Nanobody variants against L-rhamnose mutarotase

The target, L-rhamnose mutarotase from Victivallis (possibly one domain of it): MRNAFLLKLRPGCAEEYRRRHAAIWPDMLRALRNAGVADYTIWLDSRSGTLFAQRIVAAPERLDALRRDPVFQRWQESMAELLEPDPDGCGPSTVPLEELFHLD

The starting nanobody, numbered sequentially along its chain: EVQLVESGGGLVQPGGSLRLSCAASGVNLRNYYAGWFRQAPGKGREFVATHDSSSSSGRTNYADSVKGRFTISRDNAGNSVYLQMNSLRAEDTAVYYCLFVNLANLWPGSSGSYWGQGTQVTVSS

Predicted complex (target, then binder):
Amino acid sequence: MRNAFLLKLRPGCAEEYRRRHAAIWPDMLRALRNAGVADYTIWLDSRSGTLFAQRIVAAPERLDALRRDPVFQRWQESMAELLEPDPDGCGPSTVPLEELFHLD
Amino acid sequence: EVQLVESGGGLVQPGGSLRLSCAASGVNLRNYYAGWFRQAPGKGREFVATHDSSSSSGRTNYADSVKGRFTISRDNAGNSVYLQMNSLRAEDTAVYYCLFVNLANLWPGSSGSYWGQGTQVTVSS
Repeated sequence: MRNAFLLKLRPGCAEEYRRRHAAIWPDMLRALRNAGVADYTIWLDSRSGTLFAQRIVAAPERLDALRRDPVFQRWQESMAELLEPDPDGCGPSTVPLEELFHLD
Repeated sequence: EVQLVESGGGLVQPGGSLRLSCAASGVNLRNYYAGWFRQAPGKGREFVATHDSSSSSGRTNYADSVKGRFTISRDNAGNSVYLQMNSLRAEDTAVYYCLFVNLANLWPGSSGSYWGQGTQVTVSS
């Protein structure tokens, strides 16, 4: 199942965001794979600071377990300072997206 | 305050039908992944059916043991999910749970998923 959402970088954080992902922890990659996440791509609109994330989620019910994984939690916490926060909740602001079209 | 209310369970003979409902209130779950899981006595919770968020794709997936007999659906608002169960068998006896998951928000400490409390389905001749 394809899934996509938006995030927003804080001003001036794009290079650090890129650098941290270039050095993503091997245990973080393993946690994503174990949760059935594949083809995970993050795109940046550098003018707005908007991040577009898209991935394949084979077992969406397993993402709840990923949310509780200590490696995932540490990664998310380490990245939070680079992202605009959710004004009404915990953590970064996220906007789920609707898939309108797909061609294999 | 988020509440999930499951209903539609009960006792039914083999070959019969039931329709399970799960209605959410207190939050808009339109863009949540929705699913049904079941747990038979002495067994782990197992996957039954899933429905994508209320996207135009409306994609569904089923466990092999229920394909062709069960149908998952959502209302237009996306806050209710249903499971139509036809041609029921004794092996379908279980507690059925609904699940909603926010695929975009996996932040620790957030309420990223909601489970119902379960509804009993008993198939007995």

All structures and binding outcomes here are computed predictions, and none has been measured.

1. Problem: What happens when the binder changes asparagine 28 to threonine, tyrosine 33 to leucine, serine 55 to alanine and leucine 106 to aspartate? Solution: Predicted affinity rises, and this variant becomes the working design. In CDR3, Leu106 rested against the target's Leu63, Arg67 and Phe72. Asp106 gives up Leu63 but forms salt bridges with Arg55 and Arg67, whose positive charges plausibly suit it. In CDR1, Leu33 keeps tyrosine's contacts with the target's Met1 and Pro60, while binder positions 28 and 55 make little or no contact. The binder's Asn102, Leu103 and Ala104 gain backbone hydrogen bonds. No single mutation can take the credit.

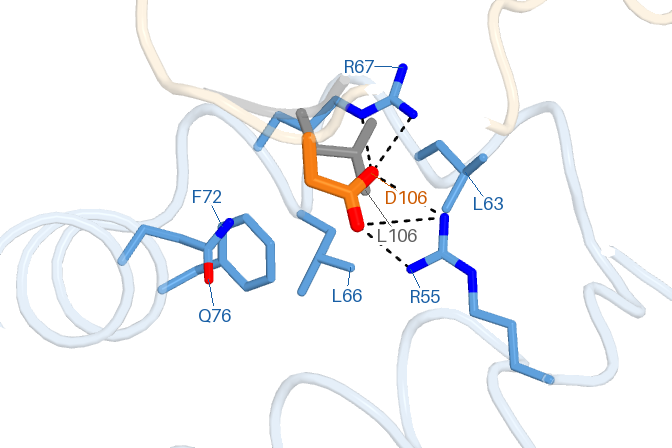
Leucine 106 to aspartate near the target's Arg55, Arg67 and Phe72, with the old side chain gray, the new one orange and target residues blue. The close-ups each come from a single predicted structure, whose polar contacts are dashed; some don't hold up in repeat predictions, and the text doesn't count them.

2. Problem: How does the binder fare with serine 54 to tyrosine and proline 108 to tyrosine? Solution: Predicted binding is about the same, so the working design stands. Ser54, in CDR2, shared a backbone hydrogen bond with the target's Glu99, and Pro108, in CDR3, lay against its Gln73 and Gln76. Both tyrosines only graze the target, which suggests that the lost contacts matter little.

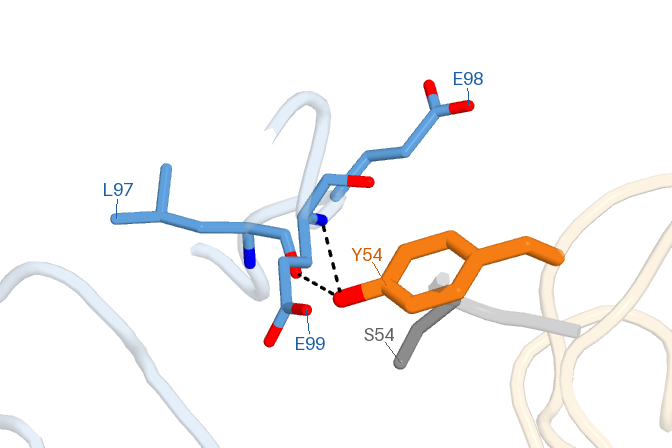
Serine 54 to tyrosine beside the target's Leu97, Glu98 and Glu99.

3. Problem: What follows from leucine 103 to isoleucine, alanine 104 to glutamate, proline 108 to glutamine and serine 113 to arginine, all in the binder's CDR3? Solution: The variant is strongly disfavored by the calculation and is dropped. The model cannot place it reliably, so only the old contacts offer clues. Leu103 nestled against the target's Met1, Asn3 and Val57, and Ala104 against its Phe5 and Pro96. A charged glutamate may fit poorly on that nonpolar patch.

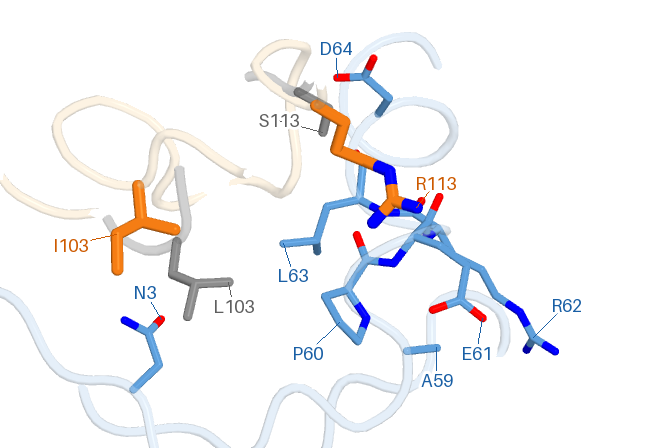
Leucine 103 to isoleucine and serine 113 to arginine, overlaid on the earlier pose near the target's Asn3, Pro60 and Asp64.

4. Problem: What is the effect of asparagine 105 to lysine with aspartate 106 to glycine in the binder? Solution: The pair is expected to hurt badly and is discarded. No dependable complex emerges. Glycine cannot make Asp106's salt bridges to the target's Arg55 and Arg67 or cover its Phe72, and Lys105 may bring an unwelcome positive charge near those arginines.

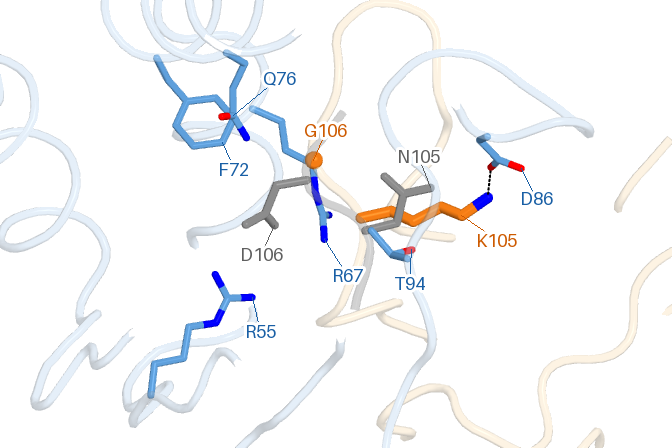
Aspartate 106 to glycine and asparagine 105 to lysine near the target's Arg55, Arg67 and Thr94.

5. Problem: Suppose the binder takes serine 57 to threonine, valine 101 to tyrosine, asparagine 102 to aspartate and aspartate 106 to leucine? Solution: By the model, it is far less likely to bind, and the working design stays. Its placement is uncertain. Val101 touched the target's Leu63, where tyrosine may be too bulky, and Asn102's backbone bonded to its Arg67. Leu106 was accommodated in the starting design, so it is a weaker suspect.

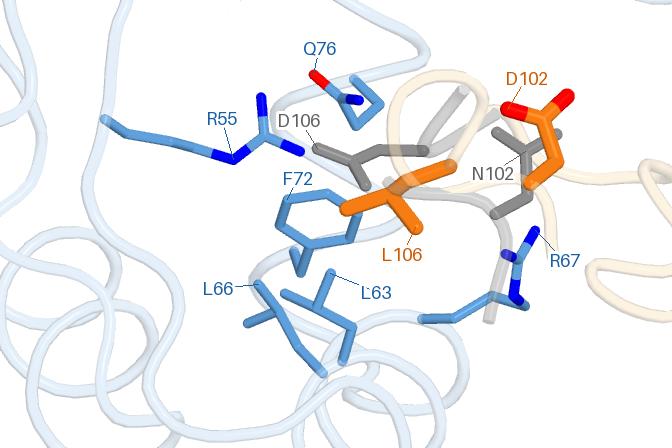
Aspartate 106 to leucine and asparagine 102 to aspartate near the target's Arg55, Leu63 and Arg67.

6. Problem: What about valine 101 to leucine together with aspartate 106 to leucine in the binder? Solution: This variant is predicted to bind more tightly and becomes the working design. The longer side chain at 101 trades the target's Leu63 for its Pro60 and Asp64. Leu106 forfeits the salt bridges but covers the target's Leu63 and Phe72, and the binder's Ser110 now hydrogen-bonds to the target's Arg67. Nonpolar contact thus appears to be a workable alternative to charge pairing at 106, though neither mutation is tested alone.

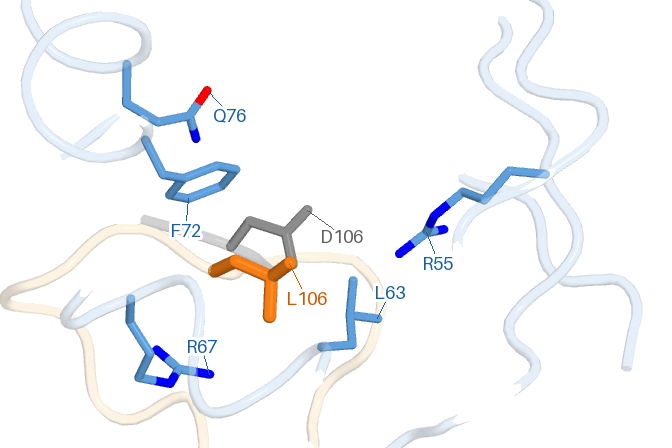
Aspartate 106 to leucine among the target's Arg55, Leu63, Arg67 and Phe72.

7. Problem: How does the binder respond to leucine 103 to asparagine, leucine 106 to phenylalanine, glycine 109 to leucine and serine 113 to glycine? Solution: Predicted affinity falls sharply, and nothing is kept. The model finds no convincing arrangement. Gly113 cannot offer serine's hydroxyl to the target's Asp64, Asn103 makes a nonpolar position polar, and Phe106 may crowd the target's Leu63 and Phe72.

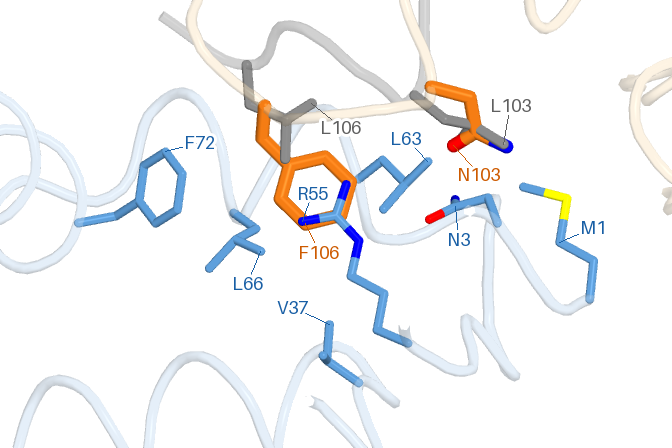
Leucine 106 to phenylalanine and leucine 103 to asparagine near the target's Asn3, Leu63 and Phe72.

8. Problem: What comes of the binder mutations leucine 33 to phenylalanine and leucine 101 to proline? Solution: The calculation strongly disfavors them, leaving the working design in place. The complex is no longer well defined. Both leucines leaned on the target's Pro60. Since the starting design accommodated an aromatic ring at 33, the likelier cause is proline restricting the CDR3 backbone.

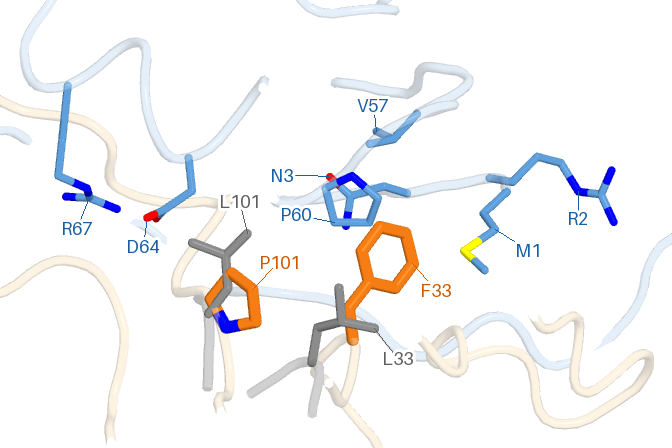
Leucine 33 to phenylalanine and leucine 101 to proline near the target's Met1, Pro60 and Asp64.

9. Problem: What do serine 56 to proline and asparagine 105 to valine do to the binder? Solution: It is predicted to bind more weakly, so neither is retained. Pro56, which has no amide hydrogen, touches the target's Glu99 and Leu100 but loses serine's backbone hydrogen bond with Glu99. Val105 preserves the backbone bond to the target's Arg67. Elsewhere, the binder's Ser110 lets go of that arginine, and its Trp107 leaves the target's Glu77 and Ala80. These losses may together explain the decline.

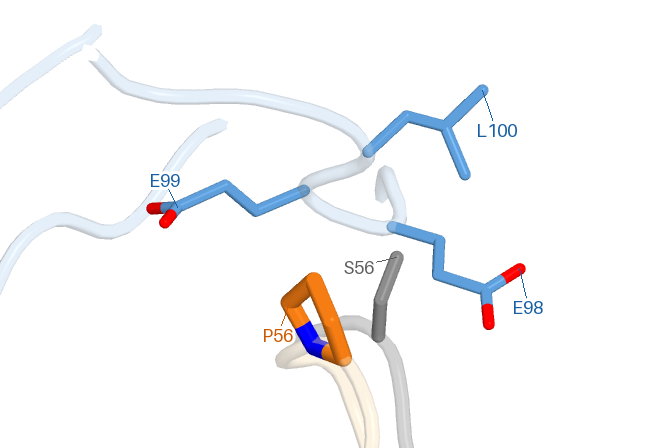
Serine 56 to proline beside the target's Glu98, Glu99 and Leu100.

10. Problem: Where do serine 54 to glutamate, leucine 106 to aspartate and proline 108 to leucine leave the binder? Solution: The variant is favored by the calculation and becomes the working design. Asp106 restores the salt bridges to the target's Arg55 and Arg67 while still touching Phe72, now with Leu101 also in the binder. Glu54 and Leu108 make no lasting contact, giving up the target's Glu99 and Gln73 respectively. The binder's Asn102 regains its backbone bond to the target's Arg67, and Asn105 gains a hydrogen bond to the target's Thr94. Charge pairing plausibly contributes, but its share is not isolated.

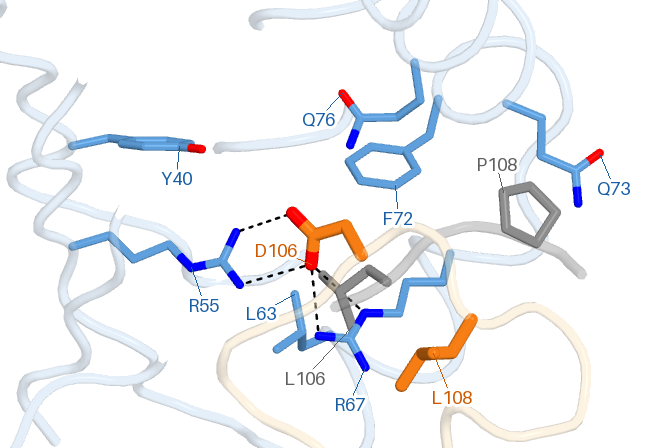
Leucine 106 to aspartate and proline 108 to leucine near the target's Arg55, Arg67, Phe72 and Gln73.

11. Problem: What results from leucine 33 to isoleucine plus asparagine 105 to aspartate in the binder? Solution: Predicted affinity drops steeply, and the variant is set aside. Although both changes preserve size, the model cannot settle on a binding mode. Aspartate lacks the side-chain donor with which Asn105 may bond to the target's Thr94, and isoleucine's branching may fit the target's Met1 and Pro60 less well.

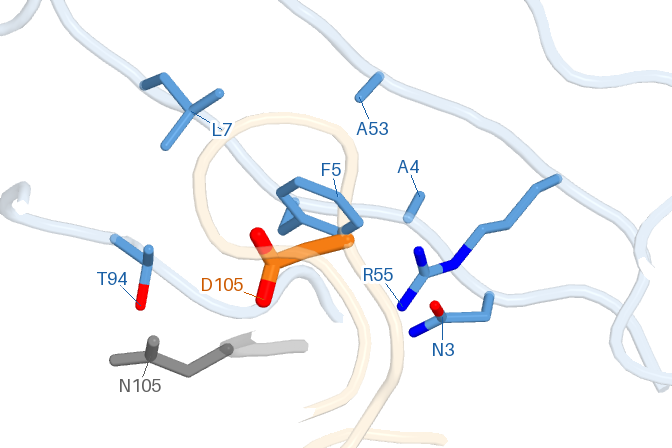
Asparagine 105 to aspartate, overlaid on the earlier pose near the target's Phe5, Arg55 and Thr94.

12. Problem: What if the binder carries leucine 33 to valine, alanine 55 to leucine, leucine 103 to asparagine and serine 113 to isoleucine? Solution: The set is expected to hurt greatly and is not adopted. Its docking is unreliable. Val33 and Asn103 both offer less nonpolar surface where leucines met the target's Met1, and Ile113 has no hydroxyl for its Asp64. Either loss could matter.

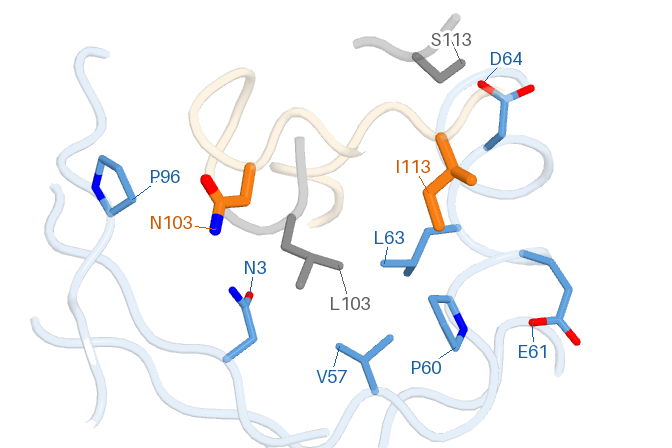
Leucine 103 to asparagine and serine 113 to isoleucine near the target's Asn3, Val57 and Asp64.

13. Problem: How do alanine 55 to tyrosine, leucine 103 to tyrosine and serine 113 to tyrosine affect the binder? Solution: The model makes it much less likely to bind, and the working design holds. No clear complex forms. Leu103 fitted against the target's Met1 and Val57, with backbone bonds to its Asn3 and Arg55. A large ring there, or in place of Ser113 beside the target's Asp64, may disturb the loop's fit.

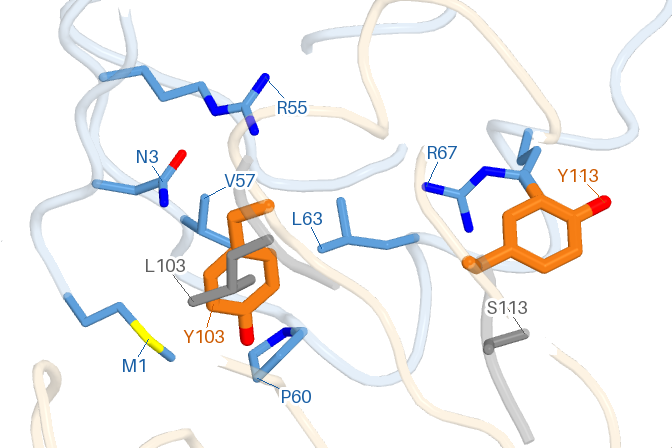
Leucine 103 to tyrosine and serine 113 to tyrosine near the target's Met1, Asn3, Arg55 and Val57.

14. Problem: What happens to the binder with asparagine 102 to glutamate, alanine 104 to serine, asparagine 105 to isoleucine and tryptophan 107 to threonine? Solution: Far weaker binding is predicted, so all are dropped. The binder's position becomes doubtful. Trp107 spanned the target's Leu7, Gln76, Leu83, Pro92 and Thr94, and hydrogen-bonded to the Gln76 backbone. Threonine is probably too small to replace it, although the other mutations may share the blame.

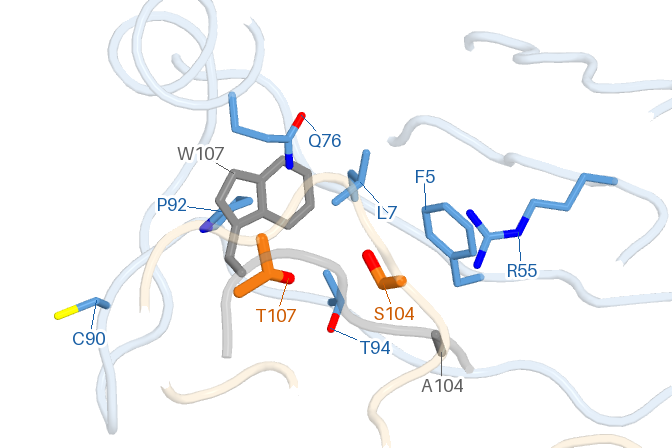
Tryptophan 107 to threonine and alanine 104 to serine near the target's Phe5, Leu7, Gln76 and Pro92.

15. Problem: What is the outcome of leucine 33 to phenylalanine and leucine 103 to phenylalanine in the binder? Solution: The pair is heavily disfavored by the calculation and goes no further. The model offers no trustworthy placement. Both leucines met the target's Met1, and rings at both positions may overfill that space, suggesting that shape matters as well as hydrophobicity.

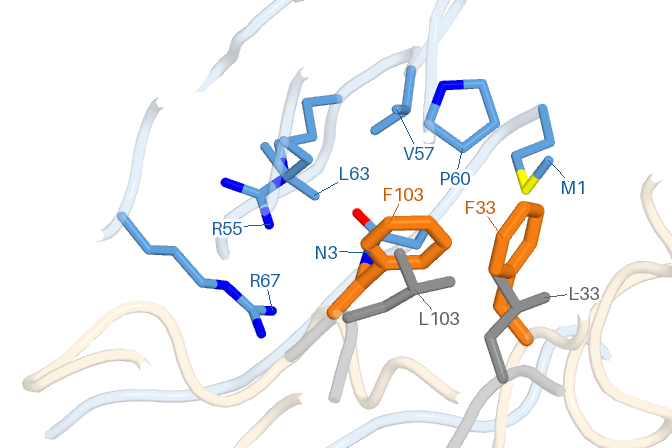
Leucine 103 to phenylalanine and leucine 33 to phenylalanine near the target's Met1, Val57 and Pro60.

16. Problem: How does the binder do with alanine 55 to aspartate, arginine 59 to glutamate, asparagine 105 to isoleucine and glycine 112 to arginine? Solution: Predicted affinity plunges, and the working design remains. The binding geometry is unresolved. Arg59, in CDR2, formed a salt bridge with the target's Glu99 despite lying near its Arg2. Glu59 and Asp55 may be repelled by that acidic stretch, and Arg112 by the target's Arg67. Ile105 also lacks a polar group for the target's Thr94.

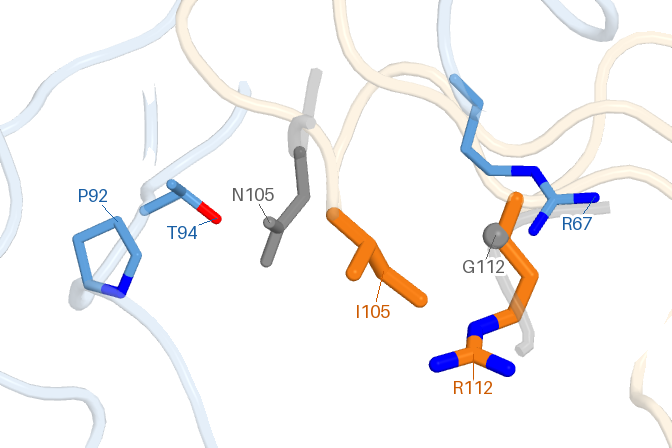
Asparagine 105 to isoleucine and glycine 112 to arginine near the target's Arg67, Pro92 and Thr94.

17. Problem: What follows when the binder takes serine 56 to asparagine, serine 57 to arginine and serine 113 to asparagine? Solution: The variant is predicted to bind much more weakly and is discarded. Yet Arg57 gains a salt bridge with the target's Glu98, Asn56 bonds to its Glu99 backbone, and Asn113 still bonds to its Asp64. The binder's Leu101 and framework Trp115 do lose their hold on Asp64, but the contacts do not readily explain so large a fall.

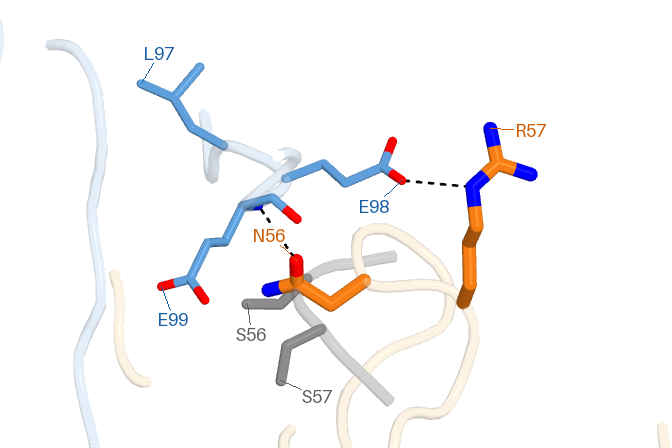
Serine 56 to asparagine and serine 57 to arginine beside the target's Leu97, Glu98 and Glu99.

18. Problem: What do leucine 101 to asparagine and aspartate 106 to tyrosine mean for the binder? Solution: They are expected to hurt severely and are not kept. The model cannot position the variant with confidence. Polar Asn101 probably suits the target's Pro60 less well than leucine. Tyr106 cannot form salt bridges with the target's Arg55 and Arg67, and may be too large for a site that accepts leucine or aspartate.

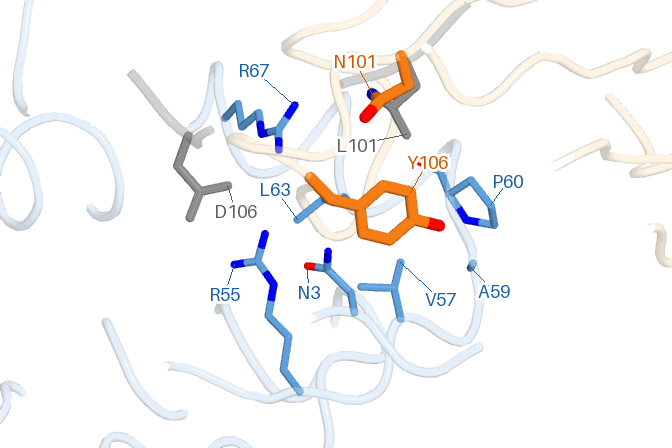
Aspartate 106 to tyrosine and leucine 101 to asparagine, overlaid on the earlier pose near the target's Arg55, Pro60 and Arg67.

The best design overall is variant 10, which the calculation favors far above the start and places with confidence. It carries Thr28, Leu33, Glu54, Ala55, Leu101, Asp106 and Leu108.

Its sequence: EVQLVESGGGLVQPGGSLRLSCAASGVTLRNYLAGWFRQAPGKGREFVATHDSEASSGRTNYADSVKGRFTISRDNAGNSVYLQMNSLRAEDTAVYYCLFLNLANDWLGSSGSYWGQGTQVTVSS

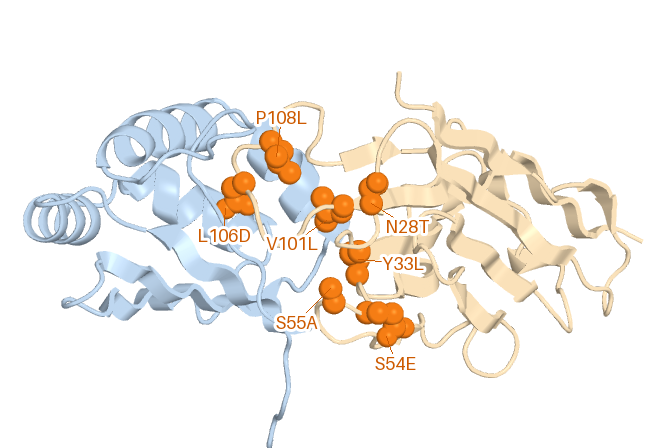
The whole final complex, with the target pale blue, the binder pale orange and side chains that differ from the start as orange spheres.

The predictions favor an interface carried mainly by the binder's CDR3. They favor Leu101 against the target's Pro60 and Asp64, Leu103 against its Met1 and Val57, a small Ala104 against its Phe5 and Pro96, and a broad Trp107 reaching its Leu7, Leu83 and Pro92. The binder's Leu33 and framework Phe37 add contact with the target's Pro60 and Glu61 respectively. At binder position 106, aspartate pairs with the target's Arg55 and Arg67 in the best design, though leucine also works in the model.

The favored polar contacts join the binder's Asn102 backbone to the target's Arg67, Asn105 to the target's Thr94, Ser113 and Trp115 to the target's Asp64, and Ser56 and Arg59 to the target's Glu99. Binder positions 54 and 108 appear tolerant. The predictions disfavor variants that replace Leu103 or Ser113, shrink Trp107, put rings at 101 or 106, add charge at 104 or 105, or reverse the charge at 59. Each of these changes came with others, so the warnings are inferences about combinations.